The target was urease accessory protein UreF from Coriobacteriia, possibly a single domain of it.

Target sequence: MSIATAPFVMAPETELLLQQICDSVFPIGAYSHSYGLETYIQLDRVRDVGTAWEYLASTLRYPLTYTELLGMRLSYEHAAAGLGEDGLSQGAVAELAELEAHLSALKVPAETRTASEKLAARFIRTTEGLGVLGEREAAAYRAYAAARPSHAVNAAYGVFGALAGMDLEHLLHRYLYAQVSALVVTCVKSVPLSQTAGQELIIRSVPLQVAAVEHALTAGEELLGLSMPGFDVRCIEHESLYSRLYMS

Starting binder: NNKKKRYALFALKIALFIKEMIKQDPEKADEMMKDIIEGLKIYKKYVKKQPEIYKILKDLIKALEKNLGNLKKIIEEAEKTAEKLKKLLKKLEQ

Computed backbone of the complex, before any changes:
């Protein structure tokens, strides 16, 4: 009989904190990065469960994997590697700032960029207020927050997750599920779809969610920001459609 | 200026996307190439006030249309485009 390896187990308190920061009621606002979903709905290109699925699957394969999850992994890794006795090293602060400058540059539409910045500011303020970080981790978080006038929300989740001692793979899975759920809620409300069709979309997406996390854990940094041109252009068009459901 | 840098970086990521998509899944890339060209045409119009980027995208679109079905040549053209955009980004950092 071989000796079994001990499985990684996140403490219940940390698991509940991860659930809290990814919950739809967490007070960072209801705006989601739809990757042009509202535009696709207004153009009748996402009009039923079948076309909603095609949108969701493509979004999972590319922007959710290579912009959202990869950016979060990179920010997590920089924060974890840079955490020392006195907080966050200056090298890590610089690397996080460069990453977030890159993430900001990838968001060509001003509306998309501003939305990410607003979410990040609310996230940082709220998580600081929870008072759950140890002394050196809280100092590291303050140094991260002070290093730029604005942040990206996925990067902020990665930094906080590292400093709170969350497992990276669990963090990526829970964040991704929250993003998928938010996109499905938009489809249910705006296409519209039935609540049951929404749940069917979520469960159908699970194999793609698993694959997305696996790809984000192994992707090289050079793949940051991979996205299909059509989706990115729809984000740009969303900026011009001021009466969009989420903005009104 | 920061706006020109954002447009150039975005165009660079499209060129890199074409290359990486072909490497990861050539059959899917072949199926999707016309959709990719459509997206590029829309983005080209969006950046028409940036003549250097506009020209780079125009040339890429022509090269992709000329080489439909030839993924090796398409990778070569995407790589050329990425190099032009890296040069432009380096100039803009000065």

Every structure and outcome described here was computed, and none was measured.

## Mutant 1

Three edits were made in the binder's first helix: arginine 6 to tyrosine, lysine 13 to arginine and glutamine 24 to asparagine. The starting design, as the current lead, could not be placed reliably on the target, so its contacts were unknown. The mutant came out behind in the prediction, and its placement was uncertain too.

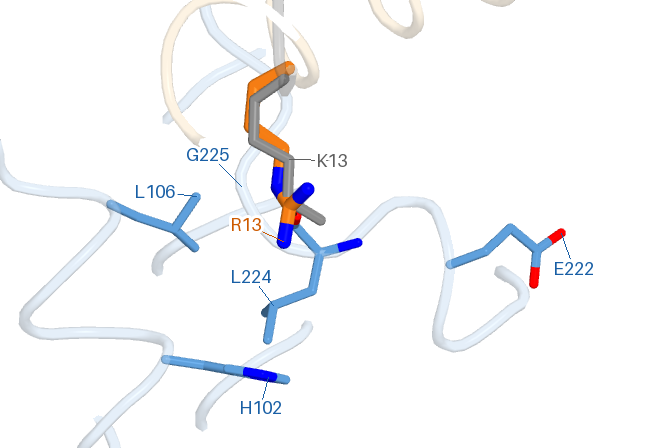
Lysine 13 to arginine near target His102, Leu106 and Glu222, with the old side chain gray, the new one orange and target residues blue. Throughout, dashed lines are the polar contacts of just the one model drawn; the text goes by what most predictions agree on, which may be fewer bonds.

## Mutant 2

Lysine 13 to tyrosine was paired with tyrosine 46 to phenylalanine in the second helix. Neither original residue had known partners. Predicted binding was reduced, with no dependable model to show why.

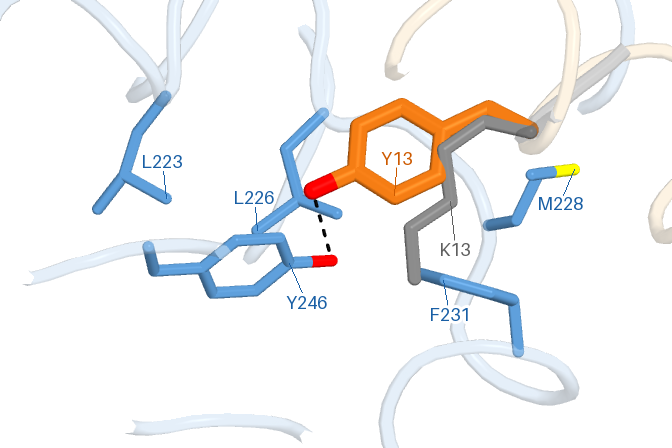
Lysine 13 to tyrosine with target Leu223, Leu226 and Met228, the old binder superimposed on the new pose.

## Mutant 3

Tyrosine 7 to aspartate and tyrosine 46 to arginine exchanged aromatic rings of unknown role for charges. Predicted binding was essentially unchanged, and the binder's position remained unresolved.

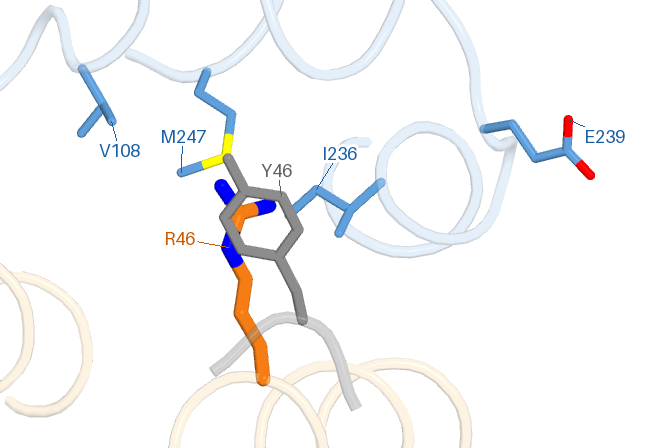
Tyrosine 46 to arginine with target Val108, Ile236 and Glu239.

## Mutant 4

Leucine 9 to methionine and phenylalanine 10 to tryptophan kept both sites hydrophobic, their contacts still unknown. The mutant came out about level in the prediction, again without a settled pose.

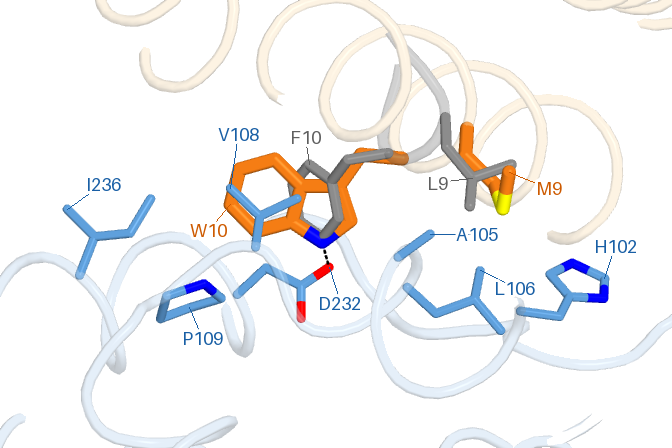
Leucine 9 to methionine and phenylalanine 10 to tryptophan with target Leu106, Val108 and Asp232.

## Mutant 5

Phenylalanine 17 to tyrosine and methionine 21 to glutamate added polarity at first-helix sites with no assigned partners. The calculation disfavored the pair and offered no trustworthy contacts to explain it.

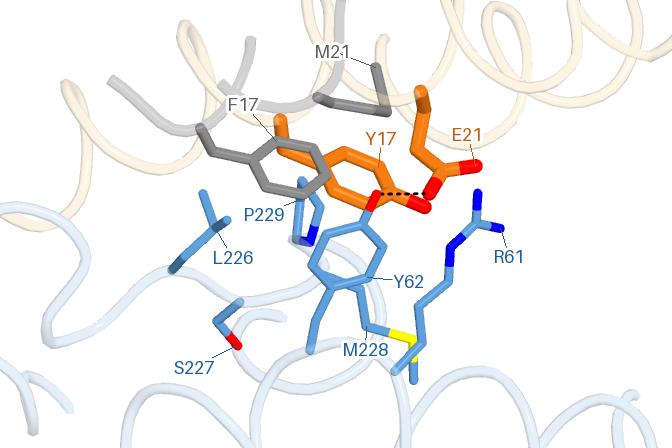
Phenylalanine 17 to tyrosine and methionine 21 to glutamate with target Arg61, Tyr62 and Met228.

## Mutant 6

The edits were lysine 13 to tyrosine, methionine 32 to tyrosine and leucine 40 to tyrosine, all at sites without established contacts. This was a poorer predicted binder. Its pose was also doubtful, leaving the cause open.

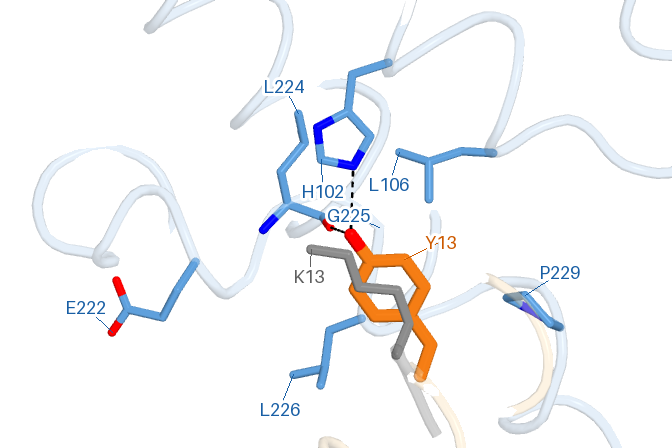
Lysine 13 to tyrosine with target Leu106, Glu222 and Leu226.

## Mutant 7

Lysine 3 to glutamine accompanied glycine 39 to aspartate and isoleucine 42 to lysine in the second helix. What the old residues touched was unknown.

Predicted binding improved, and the mutant became the current lead, now with a credible pose. Asp39 lay against target Pro229 and Gly230, hydrogen-bonded to the Gly230 backbone and formed a salt bridge with Arg234. Lys42 rested on target Val233 and paired with Glu237, despite the like charge of Arg234 nearby. Gln3 made no lasting contact. Complementary charges probably helped anchor the second helix, though no edit was tested alone.

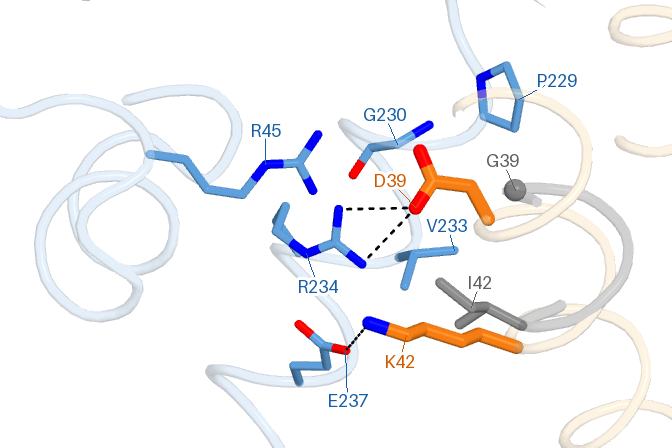
Glycine 39 to aspartate and isoleucine 42 to lysine with target Gly230, Arg234 and Glu237.

## Mutant 8

Leucine 9 to valine, phenylalanine 10 to isoleucine and leucine 40 to glutamate came together. Leu9 had touched target His102, Ala105 and Leu106; Phe10 had met Val108, Pro229 and Asp232; Leu40 had only grazed Pro229.

The mutant was predicted to bind worse and lost its defined pose. Smaller, beta-branched residues may have filled the interface poorly, or Glu40 may have disturbed the binder's fold.

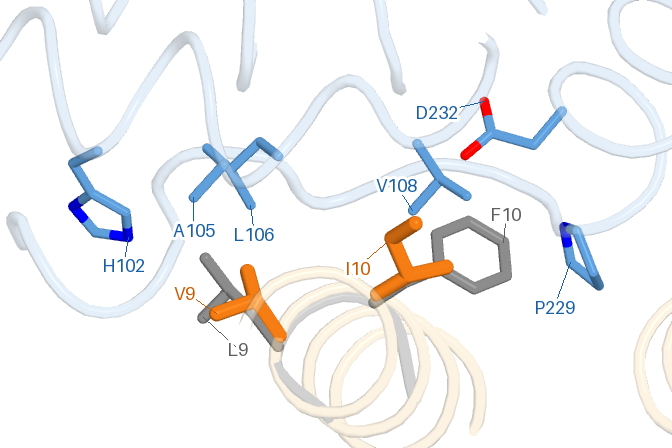
Leucine 9 to valine and phenylalanine 10 to isoleucine with target Leu106, Val108 and Asp232, the mutant superimposed on the earlier pose.

## Mutant 9

Arginine 6 to glutamate was combined with glutamate 20 to aspartate. Arg6 had hydrogen-bonded to target Ser104 and leaned on Ala105 and the like-charged Arg113, while Glu20 had touched Leu226.

The calculation disfavored this mutant, and its placement became unreliable. Reversing the charge near Arg113 might have helped, but the shorter side chains perhaps gave up useful reach.

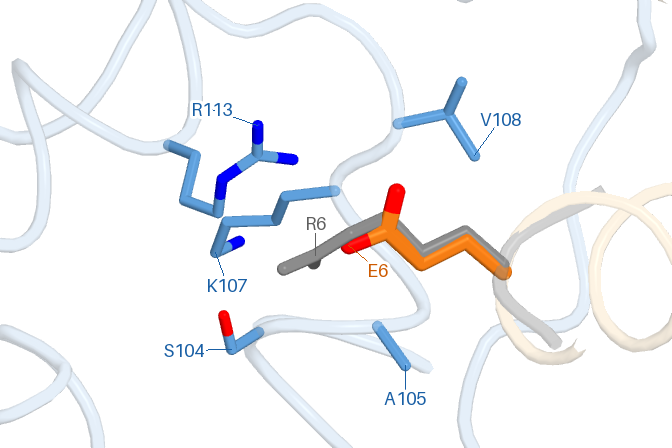
Arginine 6 to glutamate with target Ser104, Ala105 and Arg113.

## Mutant 10

The edits were phenylalanine 10 to leucine, aspartate 35 to glutamate and leucine 40 to proline. Phe10 had lain against target Val108, Pro229 and Asp232, Asp35 had no consistent partner, and Leu40 had brushed Pro229.

Predicted binding was reduced, and no clear pose survived. Proline lacks the backbone hydrogen that a helix needs, making it a plausible but unproven cause.

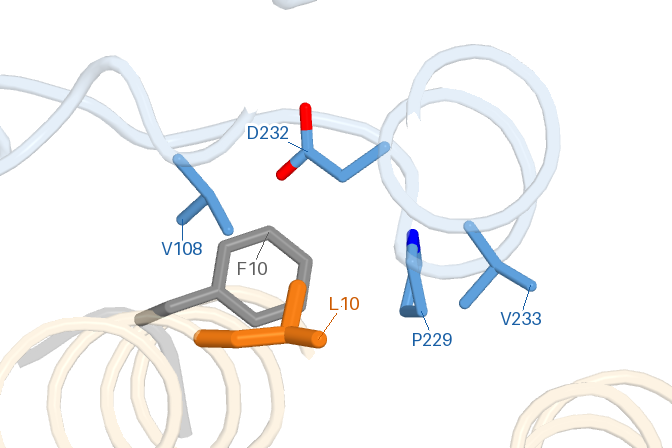
Phenylalanine 10 to leucine with target Val108, Pro229 and Asp232.

## Mutant 11

Phenylalanine 10 to lysine was joined by glutamine 50 to phenylalanine in a binder loop. Phe10 had contacted target Val108, Pro229 and Asp232; Gln50 had no stable contact.

This was a far better predicted binder and became the current lead. Lys10 kept the contact with target Val108, reached Ser227, hydrogen-bonded to the Leu106 backbone and formed a salt bridge with Asp232. Binder Lys13 gained contacts with target Leu226 and Ser227, while Arg6 traded its bond to the Ser104 backbone for contact with Val108. Binder Met32 left target Met228.

Lysine probably suited a site needing both a hydrocarbon stem and a positive tip. Phe50 made no persistent contact, although an indirect contribution remained possible.

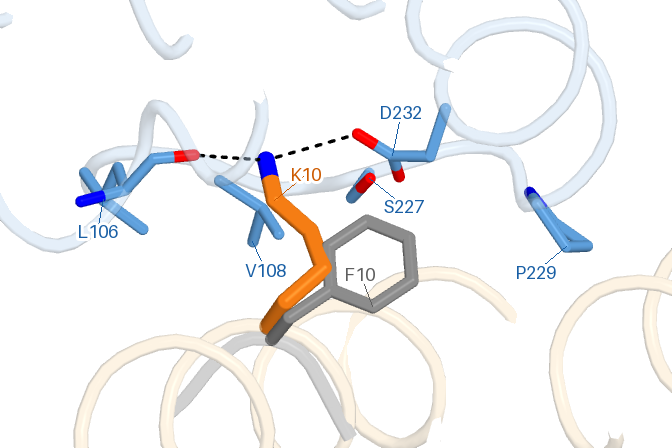
Phenylalanine 10 to lysine with target Leu106, Val108 and Asp232.

## Mutant 12

Arginine 6 to lysine, leucine 9 to phenylalanine and phenylalanine 17 to tyrosine all fell in the first helix. Arg6 had touched target Ala105, Val108 and Arg113; Leu9 had met His102, Ala105 and Leu106; Phe17 had covered Tyr62 and Ser227 through Pro229.

The mutant came out behind in the prediction. Phe9 kept the same partners and Tyr17 added target Leu226, which binder Lys13 lost. Lys6 no longer rested on target Val108 or Arg113 but stayed near the latter's positive charge, possibly keeping the repulsion without the packing.

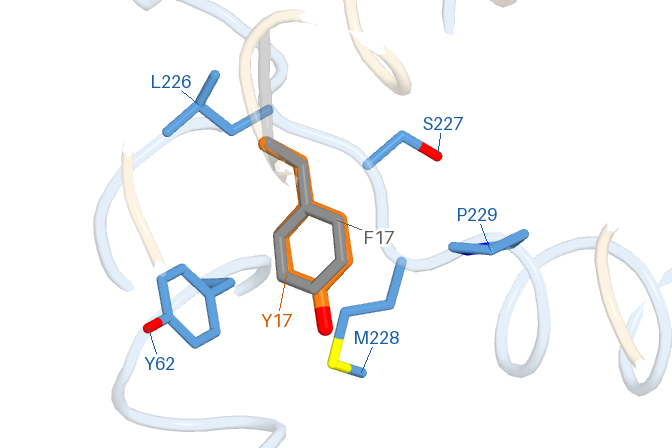
Phenylalanine 17 to tyrosine with target Tyr62, Leu226 and Met228.

## Mutant 13

Leucine 9 to glutamate was paired with tyrosine 43 to methionine. Leu9 had sat against target His102, Ala105 and Leu106, and Tyr43 against Asp232, Val233 and Ile236.

The mutant was predicted to bind worse. Met43 kept those partners, while Glu9 hydrogen-bonded to target His102 but lost Ala105. Binder Met32 regained target Met228, but Lys10 and Lys13 lost their contacts at Leu226 and Ser227. A charge beside the hydrophobic target Leu106 may have unsettled the first helix.

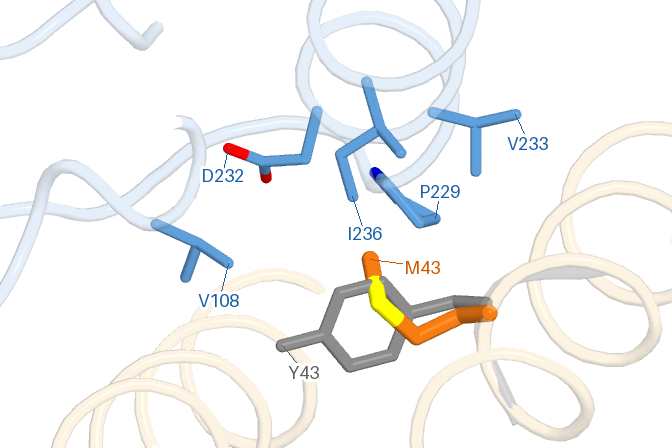
Tyrosine 43 to methionine with target Asp232, Val233 and Ile236.

## Mutant 14

The edits were arginine 6 to serine, phenylalanine 17 to glutamine and glutamate 20 to threonine. Arg6 had touched target Ala105, Val108 and Arg113, Phe17 had spanned Tyr62 and Ser227 through Pro229, and Glu20 had met Leu226.

Predicted binding was greatly reduced. Ser6 hydrogen-bonded to the target Ala105 backbone and Thr20 retained Leu226, but Gln17 lost Tyr62, Met228 and Pro229. Binder Lys10 also lost its bond to the target Leu106 backbone. Removing the ring from that hydrophobic patch was probably costly, though its effect was not isolated.

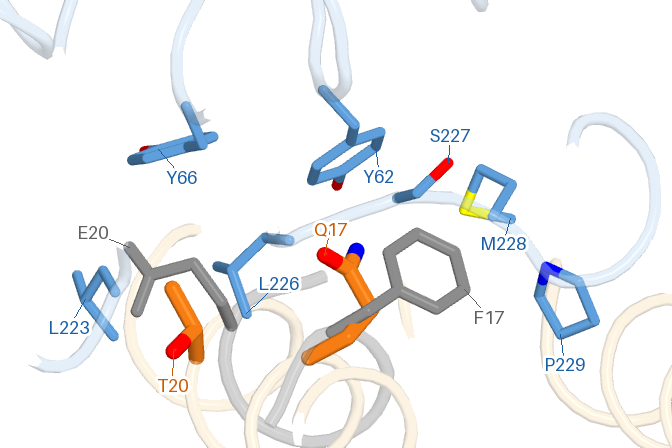
Phenylalanine 17 to glutamine and glutamate 20 to threonine with target Tyr62, Leu226 and Pro229.

## Mutant 15

Tyrosine 43 to phenylalanine and tyrosine 46 to phenylalanine removed hydroxyls from the second helix. Tyr43 had touched target Asp232, Val233 and Ile236, and Tyr46 only Ile236.

The calculation favored this mutant, making it the current lead. Phe43 kept only target Ile236, Phe46 added Val233, and binder Tyr7 gained Ile236. Nonpolar rings probably suited this hydrophobic surface. Phe46 had also appeared in the disfavored mutant 2, but with a different companion edit and no reliable pose.

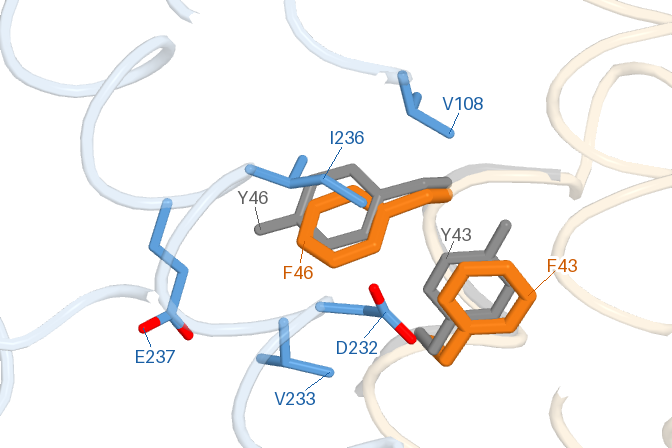
Tyrosine 43 to phenylalanine and tyrosine 46 to phenylalanine with target Val233 and Ile236.

## What the predictions favored

The best design carried the edits of mutants 7, 11 and 15. It was a far better predicted binder than the start, with a confidently modelled interface.

Final binder: NNQKKRYALKALKIALFIKEMIKQDPEKADEMMKDIIEDLKKFKKFVKKFPEIYKILKDLIKALEKNLGNLKKIIEEAEKTAEKLKKLLKKLEQ

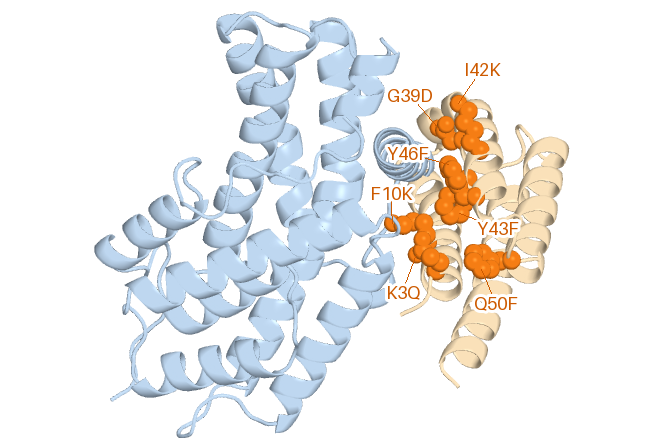
The final complex, with the target pale blue, the binder pale orange and side chains that differ from the start as orange spheres.

The predictions favored two helices combining matched charges with hydrophobic cover. The charges were binder Lys10 at target Asp232 and Asp39 at Arg234, with Lys86 also pairing with Glu222. Lys42 rested on target Val233, though its salt bridge to Glu237 was absent from the final model. Binder Lys13 hydrogen-bonded to the target backbone at Glu222 and Leu224.

Cover came from binder Leu9 on target Ala105 and Leu106, Phe17 on Tyr62, Met228 and Pro229, and Phe43 and Phe46 around Ile236. Binder Arg6 offered a long side chain reaching target Val108, despite neighboring Arg113.

The calculation disfavored mutants that shortened position 6, added polarity at 17, placed a charge at 9 or replaced Leu40. Since edits always came in groups, these preferences remained inferences from combinations.